# Editing a Minibinder Against a Lactoylglutathione Lyase-Related Protein

The target was a putative enzyme from Actinomycetes, related to lactoylglutathione lyase. Its binding site comprised a β-strand, the loop leading into it, and a neighbouring stretch of loop and strand from later in the chain.

Target sequence: MSRADSGTGGVQREVREGIVPKVTNLVIDCADLEVMAAFWGGLLGMKATDVSEDWLDLEPLGGNGPCLSFQRVPEGKTKKNRIHLDLGVPDVEAAGKRAESLGATPASPPMGDPSAPFRVWRDPEGNEFCLCTQT

The starting design, a 63-residue minibinder with two strands and two helices: SRFLDFRPDGGFNLFVRLELSDGVSDEEYEEILQKFLDVVDEFEKDDDISLNEFIRALMAAFS

Predicted complex (target, then binder):
Amino acid sequence: MSRADSGTGGVQREVREGIVPKVTNLVIDCADLEVMAAFWGGLLGMKATDVSEDWLDLEPLGGNGPCLSFQRVPEGKTKKNRIHLDLGVPDVEAAGKRAESLGATPASPPMGDPSAPFRVWRDPEGNEFCLCTQT
Amino acid sequence: SRFLDFRPDGGFNLFVRLELSDGVSDEEYEEILQKFLDVVDEFEKDDDISLNEFIRALMAAFS
């Protein structure tokens, strides 16, 4: 019996550096990968990568962050998403006009402090996201 | 690689995927999973979840 060799097997330890999990994908289920890639890629200034029949990534957010990714699914959107994405922009009105030109529709009036408003929009498949004043 | 997914409505529409490093032991996985589930439990109560706030809470839990 070599208790010393296995003595660390049941000891609880803090998460070590290098084993910390990483958020790699923010995934949106969708019906049409091309429509979604065109909208979100256009809005974020990112090109599609890793394209397949039922999966598409955009370039990593901020160069090394998670990818905004799309998974083609057979079911349609039937209800409001409980998770929403917030996008910080210097000018919510100008960003909204750009989003609309790419295919977004407004989901709310401008809200919040008039000097730093935010507004909810829907992407071409009806997913809600927020354009928020960044500081 | 092993993944942890947060799907507040059972996998509808938008979800967050978290990838674990290669070589994570079963014991380390259980610790990571418990921290992940604690954050999920906090946010699953909300009718409307800010993705940015959820990610921030996750990263704080693992720091």
């Amino acid at each position: 019996m070599s208790r010393a060799d296995s003595g660390t097997g049941g000891v609880q330890r803090e998460v070590r550096e290098g084993i910390v999990p990483k958020v790699t994908n923010l995934v949106i289920d969708c019906a049409d990968l091309e429509v979604m890639a065109a909208f979100w890629g256009g809005l974020l200034g990112m090109k599609a990568t890793d394209v397949s029949e039922d999966w598409l990534d955009l370039e990593p957010l901020g160069g090394n962050g998670p990818c905004l990714s799309f998974q083609r699914v057979p079911e349609g959107k039937t209800k409001k998403n409980r998770i929403h994405l917030d996008l910080g922009v210097p000018d919510v009105e100008a960003a909204g006009k750009r989003a609309e030109s790419l295919g977004a529709t407004p989901a709310s009036p401008p809200m919040g402090d008039p000097s730093a408003p935010f507004r909810v929009w829907r992407d071409p498949e009806g997913n809600e996201f927020c354009l928020c004043t960044q500081t | 690689s092993r993944f942890l997914d947060f799907r507040p409505d059972g996998g509808f529409n938008l979800f967050v995927r978290l990838e674990l490093s290669d070589g994570v032991s079963d014991e380390e996985y259980e610790e990571i999973l418990q921290k992940f589930l604690d954050v999920v439990d906090e946010f699953e109560k909300d009718d409307d979840i800010s993705l940015n706030e959820f990610i921030r809470a996750l990263m704080a839990a693992f720091s």

All structures and binding outcomes described here were computed, and none came from an assay. Each mutant was built from the best design so far, the incumbent, and compared with it. Target residues are labelled as such; all others belong to the binder.

## 1. Leucine 18 to glutamate

Computed against the starting design, leucine 18 to glutamate was negative for binding. Leu18, in the second strand, had rested against target Pro21, Lys22 and Val23, whereas the mutant could not be placed reliably on the target. A charge was probably ill suited to this largely nonpolar patch.

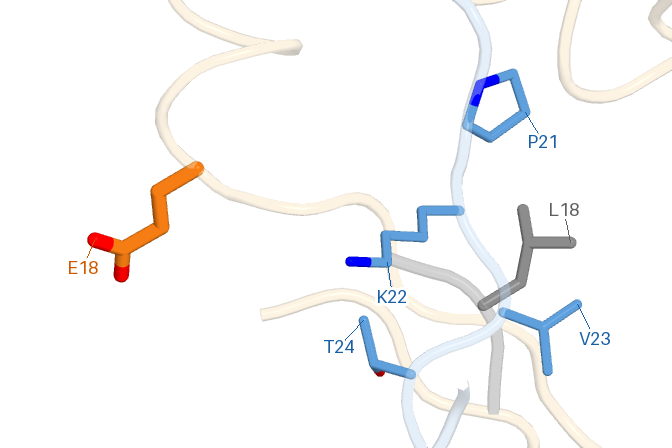
Leucine 18 to glutamate, overlaid on the incumbent's pose, with the old side chain gray, the new one orange, and target Pro21 to Thr24 blue. These views use one predicted model apiece and draw its polar contacts as dashes; the discussion ignores those that don't recur across predictions.

## 2. Leucine 20 to phenylalanine

Predicted binding was preserved under leucine 20 to phenylalanine. Either side chain at this loop position lay against target Pro21, and Phe12 gained a contact with target Glu75. The larger ring brought no evident advantage, so Leu20 stayed.

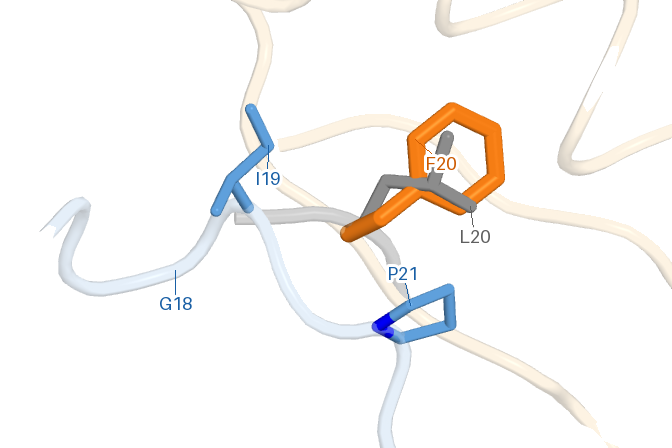
Leucine 20 to phenylalanine, with target Gly18, Ile19 and Pro21.

## 3. Valine 16 to asparagine

Valine 16 to asparagine was expected to leave the binder holding the target less tightly. Val16, in the second strand, had packed against target Leu26, and no dependable bound arrangement emerged for the mutant. Asparagine is polar and a poorer strand former, and either property may have mattered.

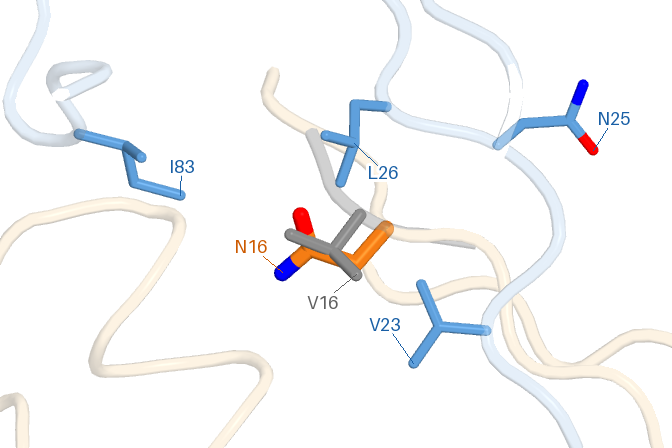
Valine 16 to asparagine, overlaid on the incumbent's pose, with target Val23, Asn25, Leu26 and Ile83.

## 4. Asparagine 13 to glycine

The reading on asparagine 13 to glycine was a gain in predicted affinity. This loop residue gave up its contacts with target Asn81 but kept its backbone pairing with target Asp29 and added a hydrogen bond to that residue. Phe12 also settled against target Val73, Glu75 and Gly76. Glycine's flexibility may have let the loop fit more closely. This mutant became the incumbent.

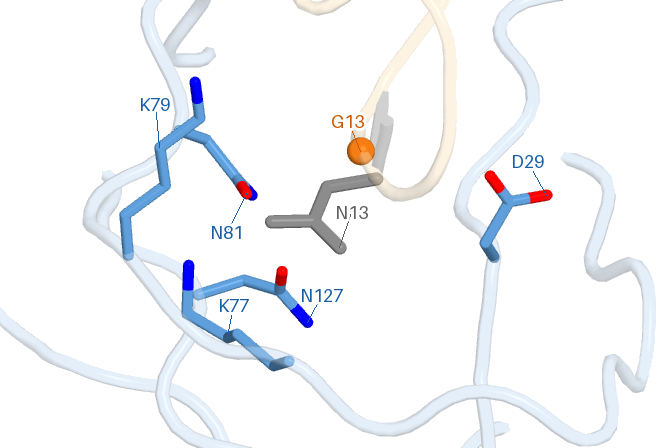
Asparagine 13 to glycine, with target Asp29 and Asn81.

## 5. Glycine 11 to serine and leucine 14 to isoleucine

Together, glycine 11 to serine and leucine 14 to isoleucine were computed to be positive for binding. Loop position 11 still only grazed target Asp29. In the second strand, Ile14 retained leucine's contacts with target Ile28 and Ile83 and also reached target Asn81. Its β-branched shape may have suited the strand, but neither edit was tested alone. Both were carried forward.

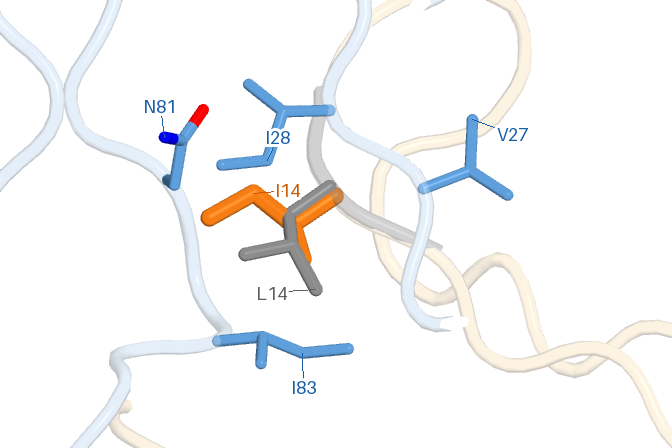
Leucine 14 to isoleucine, with target Ile28, Asn81 and Ile83.

## 6. Glutamate 28 to lysine

Modelled binding was impaired under glutamate 28 to lysine. Glu28, in the first helix, had leaned on target Ile19, which lysine scarcely reached. Charge may also have counted, since Glu28 had formed a salt bridge with target Arg16 in the starting design.

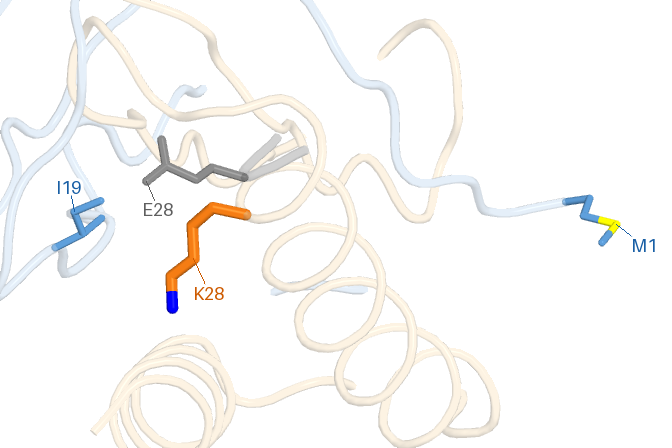
Glutamate 28 to lysine, with target Met1 and Ile19.

## 7. Isoleucine 49 to methionine and phenylalanine 62 to tyrosine

Isoleucine 49 to methionine with phenylalanine 62 to tyrosine was predicted to leave the binder far less tightly bound. Ile49, in the loop between the helices, had paired its backbone with target Arg82 and His84 while packing against target Ile83. Met49 hardly touched them, whereas Tyr62 in the second helix kept the contact with target Pro21. Disruption of the loop was a plausible cause, although the edits were not separated.

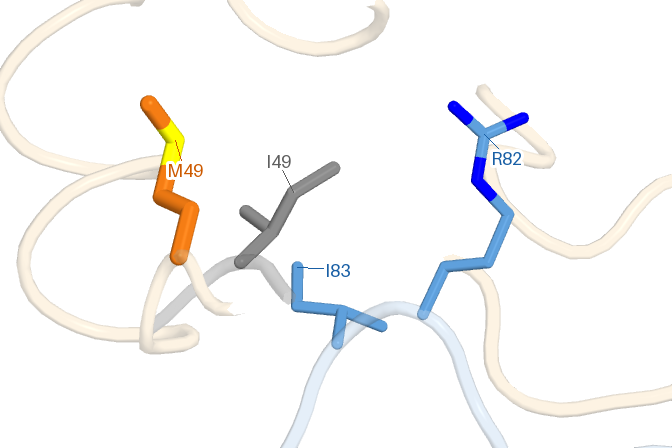
Isoleucine 49 to methionine, with target Arg82 and Ile83.

## 8. Aspartate 9 to glycine and glycine 13 to asparagine

Computed against the incumbent, aspartate 9 to glycine with glycine 13 to asparagine was unfavorable for binding. Asp9 had touched target Asn81 and hydrogen-bonded to the backbone of target Arg82; Gly9 merely brushed the latter. Asn13 lost glycine's added hydrogen bond to target Asp29. Either loop edit could have contributed, and neither was kept.

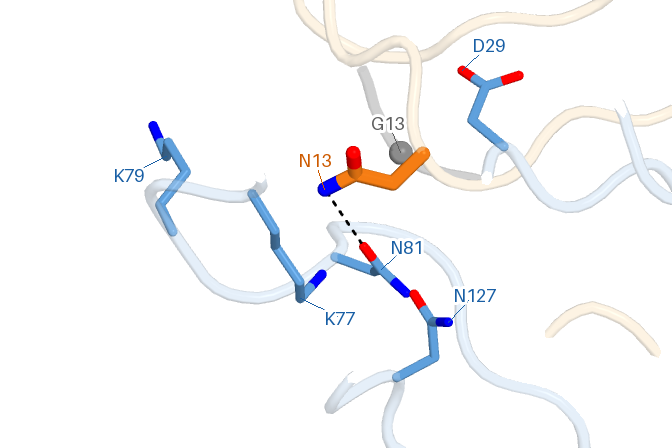
Glycine 13 to asparagine, with target Asp29 and Asn81.

## 9. Phenylalanine 15 to methionine

Predicted binding was improved under phenylalanine 15 to methionine. Both residues paired with target Val27 through the strand backbone and packed against it, so the local contacts did not explain the gain. Elsewhere, Asp48 formed a salt bridge with target Lys80 and Ile55 reached target Val23, perhaps reflecting a small shift permitted by the flexible side chain. Met15 joined the incumbent.

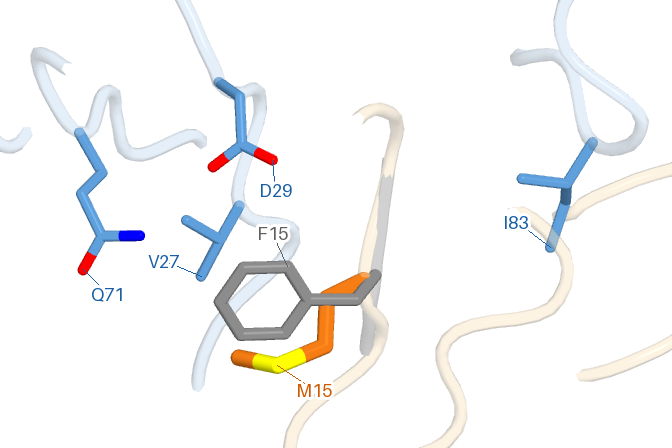
Phenylalanine 15 to methionine, with target Val27, Asp29 and Gln71.

## 10. Isoleucine 49 to valine

Isoleucine 49 to valine was expected to loosen binding. Valine maintained the backbone bonds to target Arg82 and His84 and the packing against target Ile83, leaving no lost contact to account for the result. Being shorter by a carbon, it may have filled the space less completely.

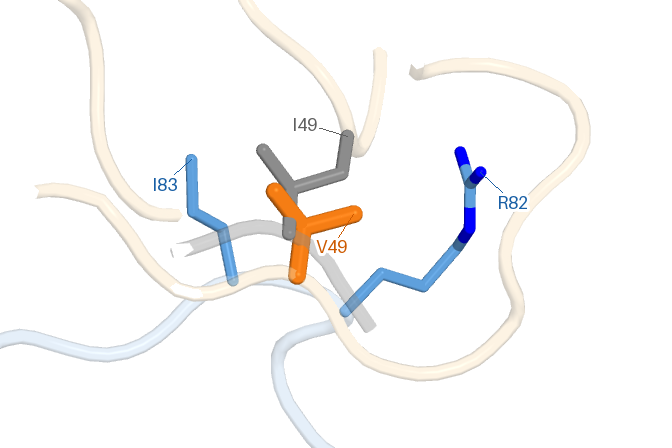
Isoleucine 49 to valine, with target Arg82 and Ile83.

## 11. Glutamate 19 to valine

For glutamate 19 to valine, the prediction was a loss in affinity. This second-strand position still paired with target Lys22 and touched target Thr24. Nearby, Arg17 ceased to pack against target Asn25, but the contacts offered no clear explanation.

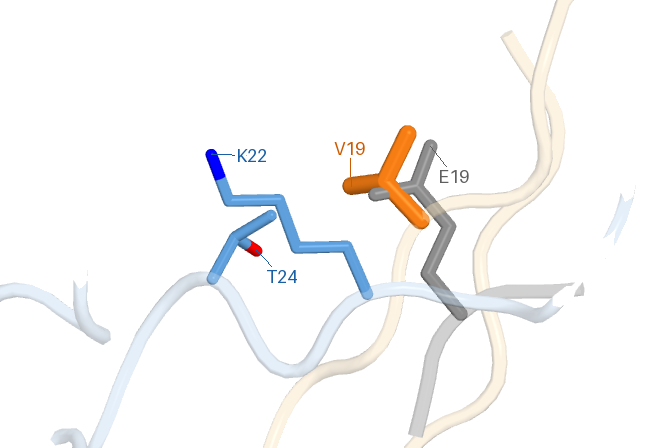
Glutamate 19 to valine, with target Lys22 and Thr24.

## 12. Leucine 18 to phenylalanine and leucine 58 to isoleucine

Computed against the incumbent, leucine 18 to phenylalanine with leucine 58 to isoleucine was flat for binding. Phe18 covered target Pro21, Lys22 and Val23 as leucine had, and position 58 in the second helix remained at the fringe of the interface. Position 18 thus appeared to tolerate nonpolar bulk better than a negative charge. Neither edit was retained.

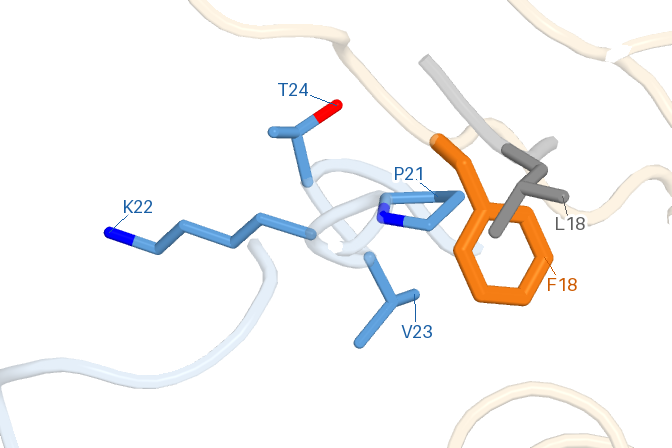
Leucine 18 to phenylalanine, with target Pro21 to Thr24.

## 13. Isoleucine 14 to leucine and methionine 15 to leucine

Modelled binding was greatly impaired under isoleucine 14 to leucine with methionine 15 to leucine. Leu14 stayed against target Ile28 and Ile83 but no longer reached target Asn81, while Leu15 kept the contacts with target Val27. Asn52 also lost its packing against target Asp86. These modest changes explained neither the size of the loss nor each edit's share in it.

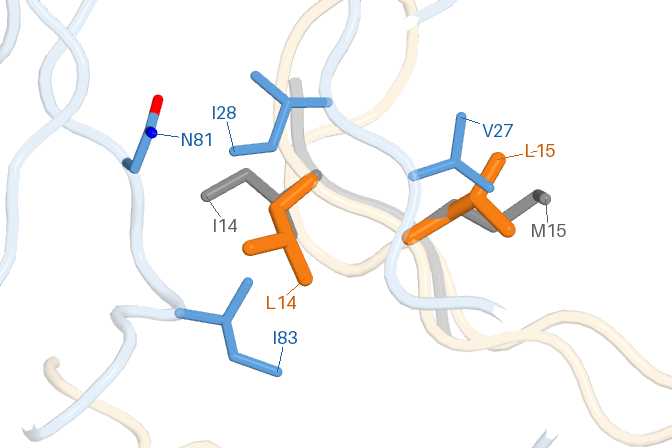
Isoleucine 14 to leucine and methionine 15 to leucine, with target Val27, Ile28, Asn81 and Ile83.

## 14. Serine 21 to proline

Serine 21 to proline was predicted to leave binding about as tight as before. Ser21, in the loop after the second strand, had hydrogen-bonded to the backbone of target Gly18 and rested on target Ile19. Proline, which cannot donate such a bond, only skimmed target Ile19 and Val20. Those serine contacts therefore seemed dispensable, but the incumbent stood.

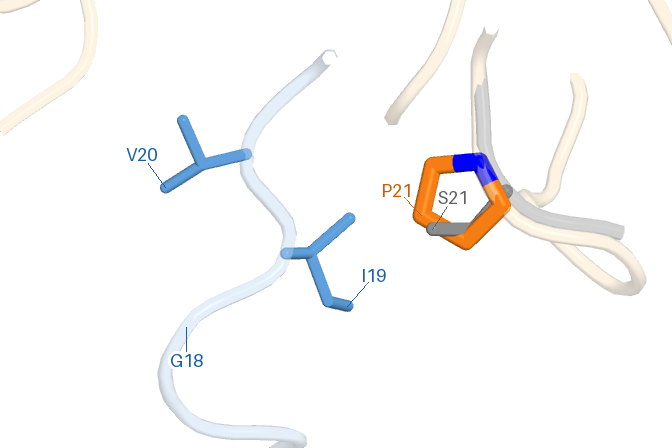
Serine 21 to proline, with target Gly18, Ile19 and Val20.

## 15. Aspartate 48 to glutamate and methionine 59 to phenylalanine

The reading on aspartate 48 to glutamate with methionine 59 to phenylalanine was a loss in predicted affinity. In the loop, Glu48 kept the salt bridge with target Lys80 but lost the hydrogen bond to target His84, possibly because of its extra length. In the second helix, Phe59 made no lasting target contact, where methionine had grazed target Pro21 and Val23. Either edit could have been responsible.

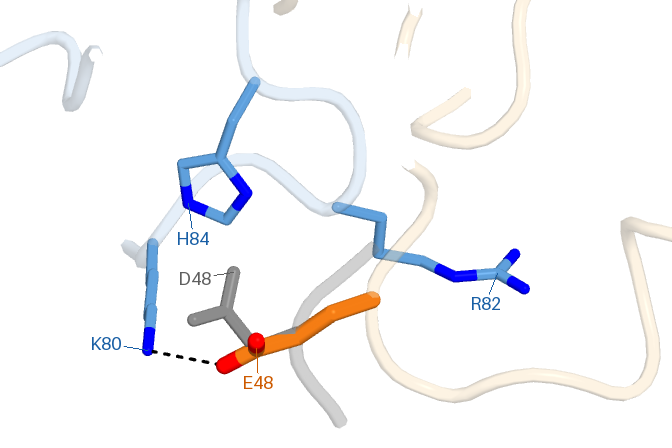
Aspartate 48 to glutamate, with target Lys80, Arg82 and His84.

## 16. Isoleucine 49 to leucine

Isoleucine 49 to leucine was computed to be strongly negative for binding. Leucine packed against target Arg82 and Ile83 and still paired with the former, but the hydrogen bonds to target His84 disappeared. Those bonds had survived with β-branched valine and failed with unbranched methionine. The position therefore seemed to need both isoleucine's branching, to hold the backbone in place, and its size.

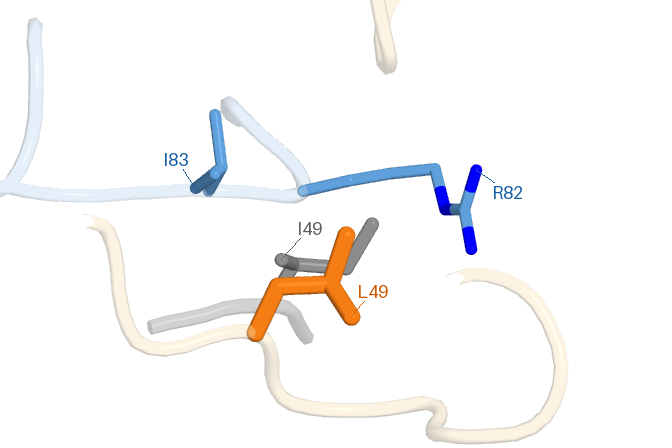
Isoleucine 49 to leucine, with target Arg82 and Ile83.

## 17. Phenylalanine 12 to proline and lysine 35 to isoleucine

Predicted binding was improved under phenylalanine 12 to proline with lysine 35 to isoleucine. Pro12 remained against target Asp29, Glu75 and Lys77 while releasing target Val73 and Gly76. In the first helix, Ile35 met target Arg13, where lysine had lacked a consistent partner. A stiffer loop, the new helix contact, or both may have helped. Both edits were carried forward.

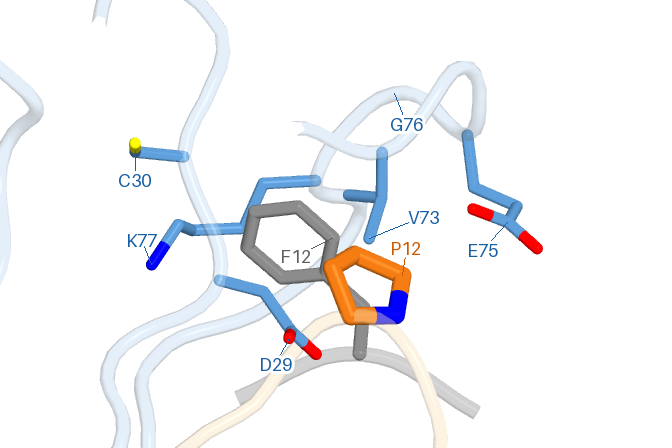
Phenylalanine 12 to proline, with target Asp29, Val73, Glu75, Gly76 and Lys77.

## 18. Leucine 51 to alanine

Leucine 51 to alanine was expected to leave the binder holding the target more tightly. At the start of the second helix, Ala51 lost contact with target Ile83 but still touched target Leu26 and Leu85 and paired with target His84. Ile14 replaced Val16 against target Leu26, and Leu58 engaged target Val23. The smaller side chain may have relieved crowding and let the surfaces settle together. Ala51 was kept.

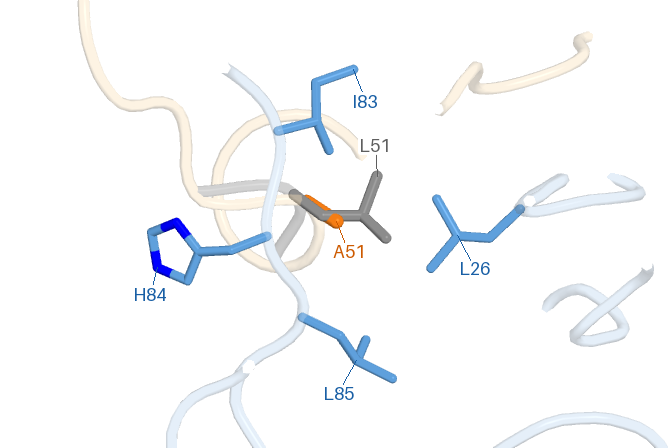
Leucine 51 to alanine, with target Leu26, Ile83, His84 and Leu85.

## The final design

Mutant 18 was the best design overall, with predicted binding far better than at the start. It carried Ser11, Pro12, Gly13, Ile14, Met15, Ile35 and Ala51.

Final sequence: SRFLDFRPDGSPGIMVRLELSDGVSDEEYEEILQIFLDVVDEFEKDDDISANEFIRALMAAFS

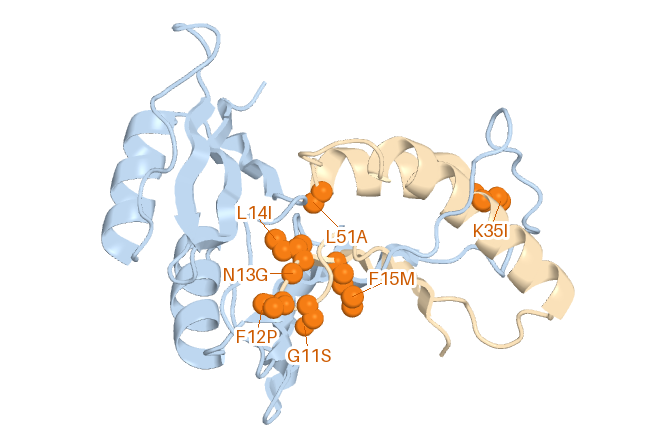
The final complex, with the target pale blue, the binder pale orange, and side chains that differ from the start as orange spheres.

## What the target wanted from a binder

The predictions favored an interface built on two stretches of backbone pairing. In the first, binder residues 13 to 19 ran along target Lys22 to Asp29. This stretch did best with glycine at 13, methionine over phenylalanine at 15, nonpolar side chains at 16 and 18, and glutamate over valine at 19. Ile14 was favored too, but like Ser11, Pro12 and Ile35 it was assessed only alongside another edit.

In the second, binder residues 48 to 52 lay along target Arg82 to Asp86. Here the predictions favored isoleucine specifically at 49 and a small alanine at 51, with Asp48 hydrogen-bonding to target His84.

The predictions argued against asparagine at 16, a negative charge at 18 and a positive charge at 28. They also warned against assuming that similar nonpolar side chains are interchangeable: leucine at 49, or at 14 and 15 together, produced some of the largest computed losses in binding.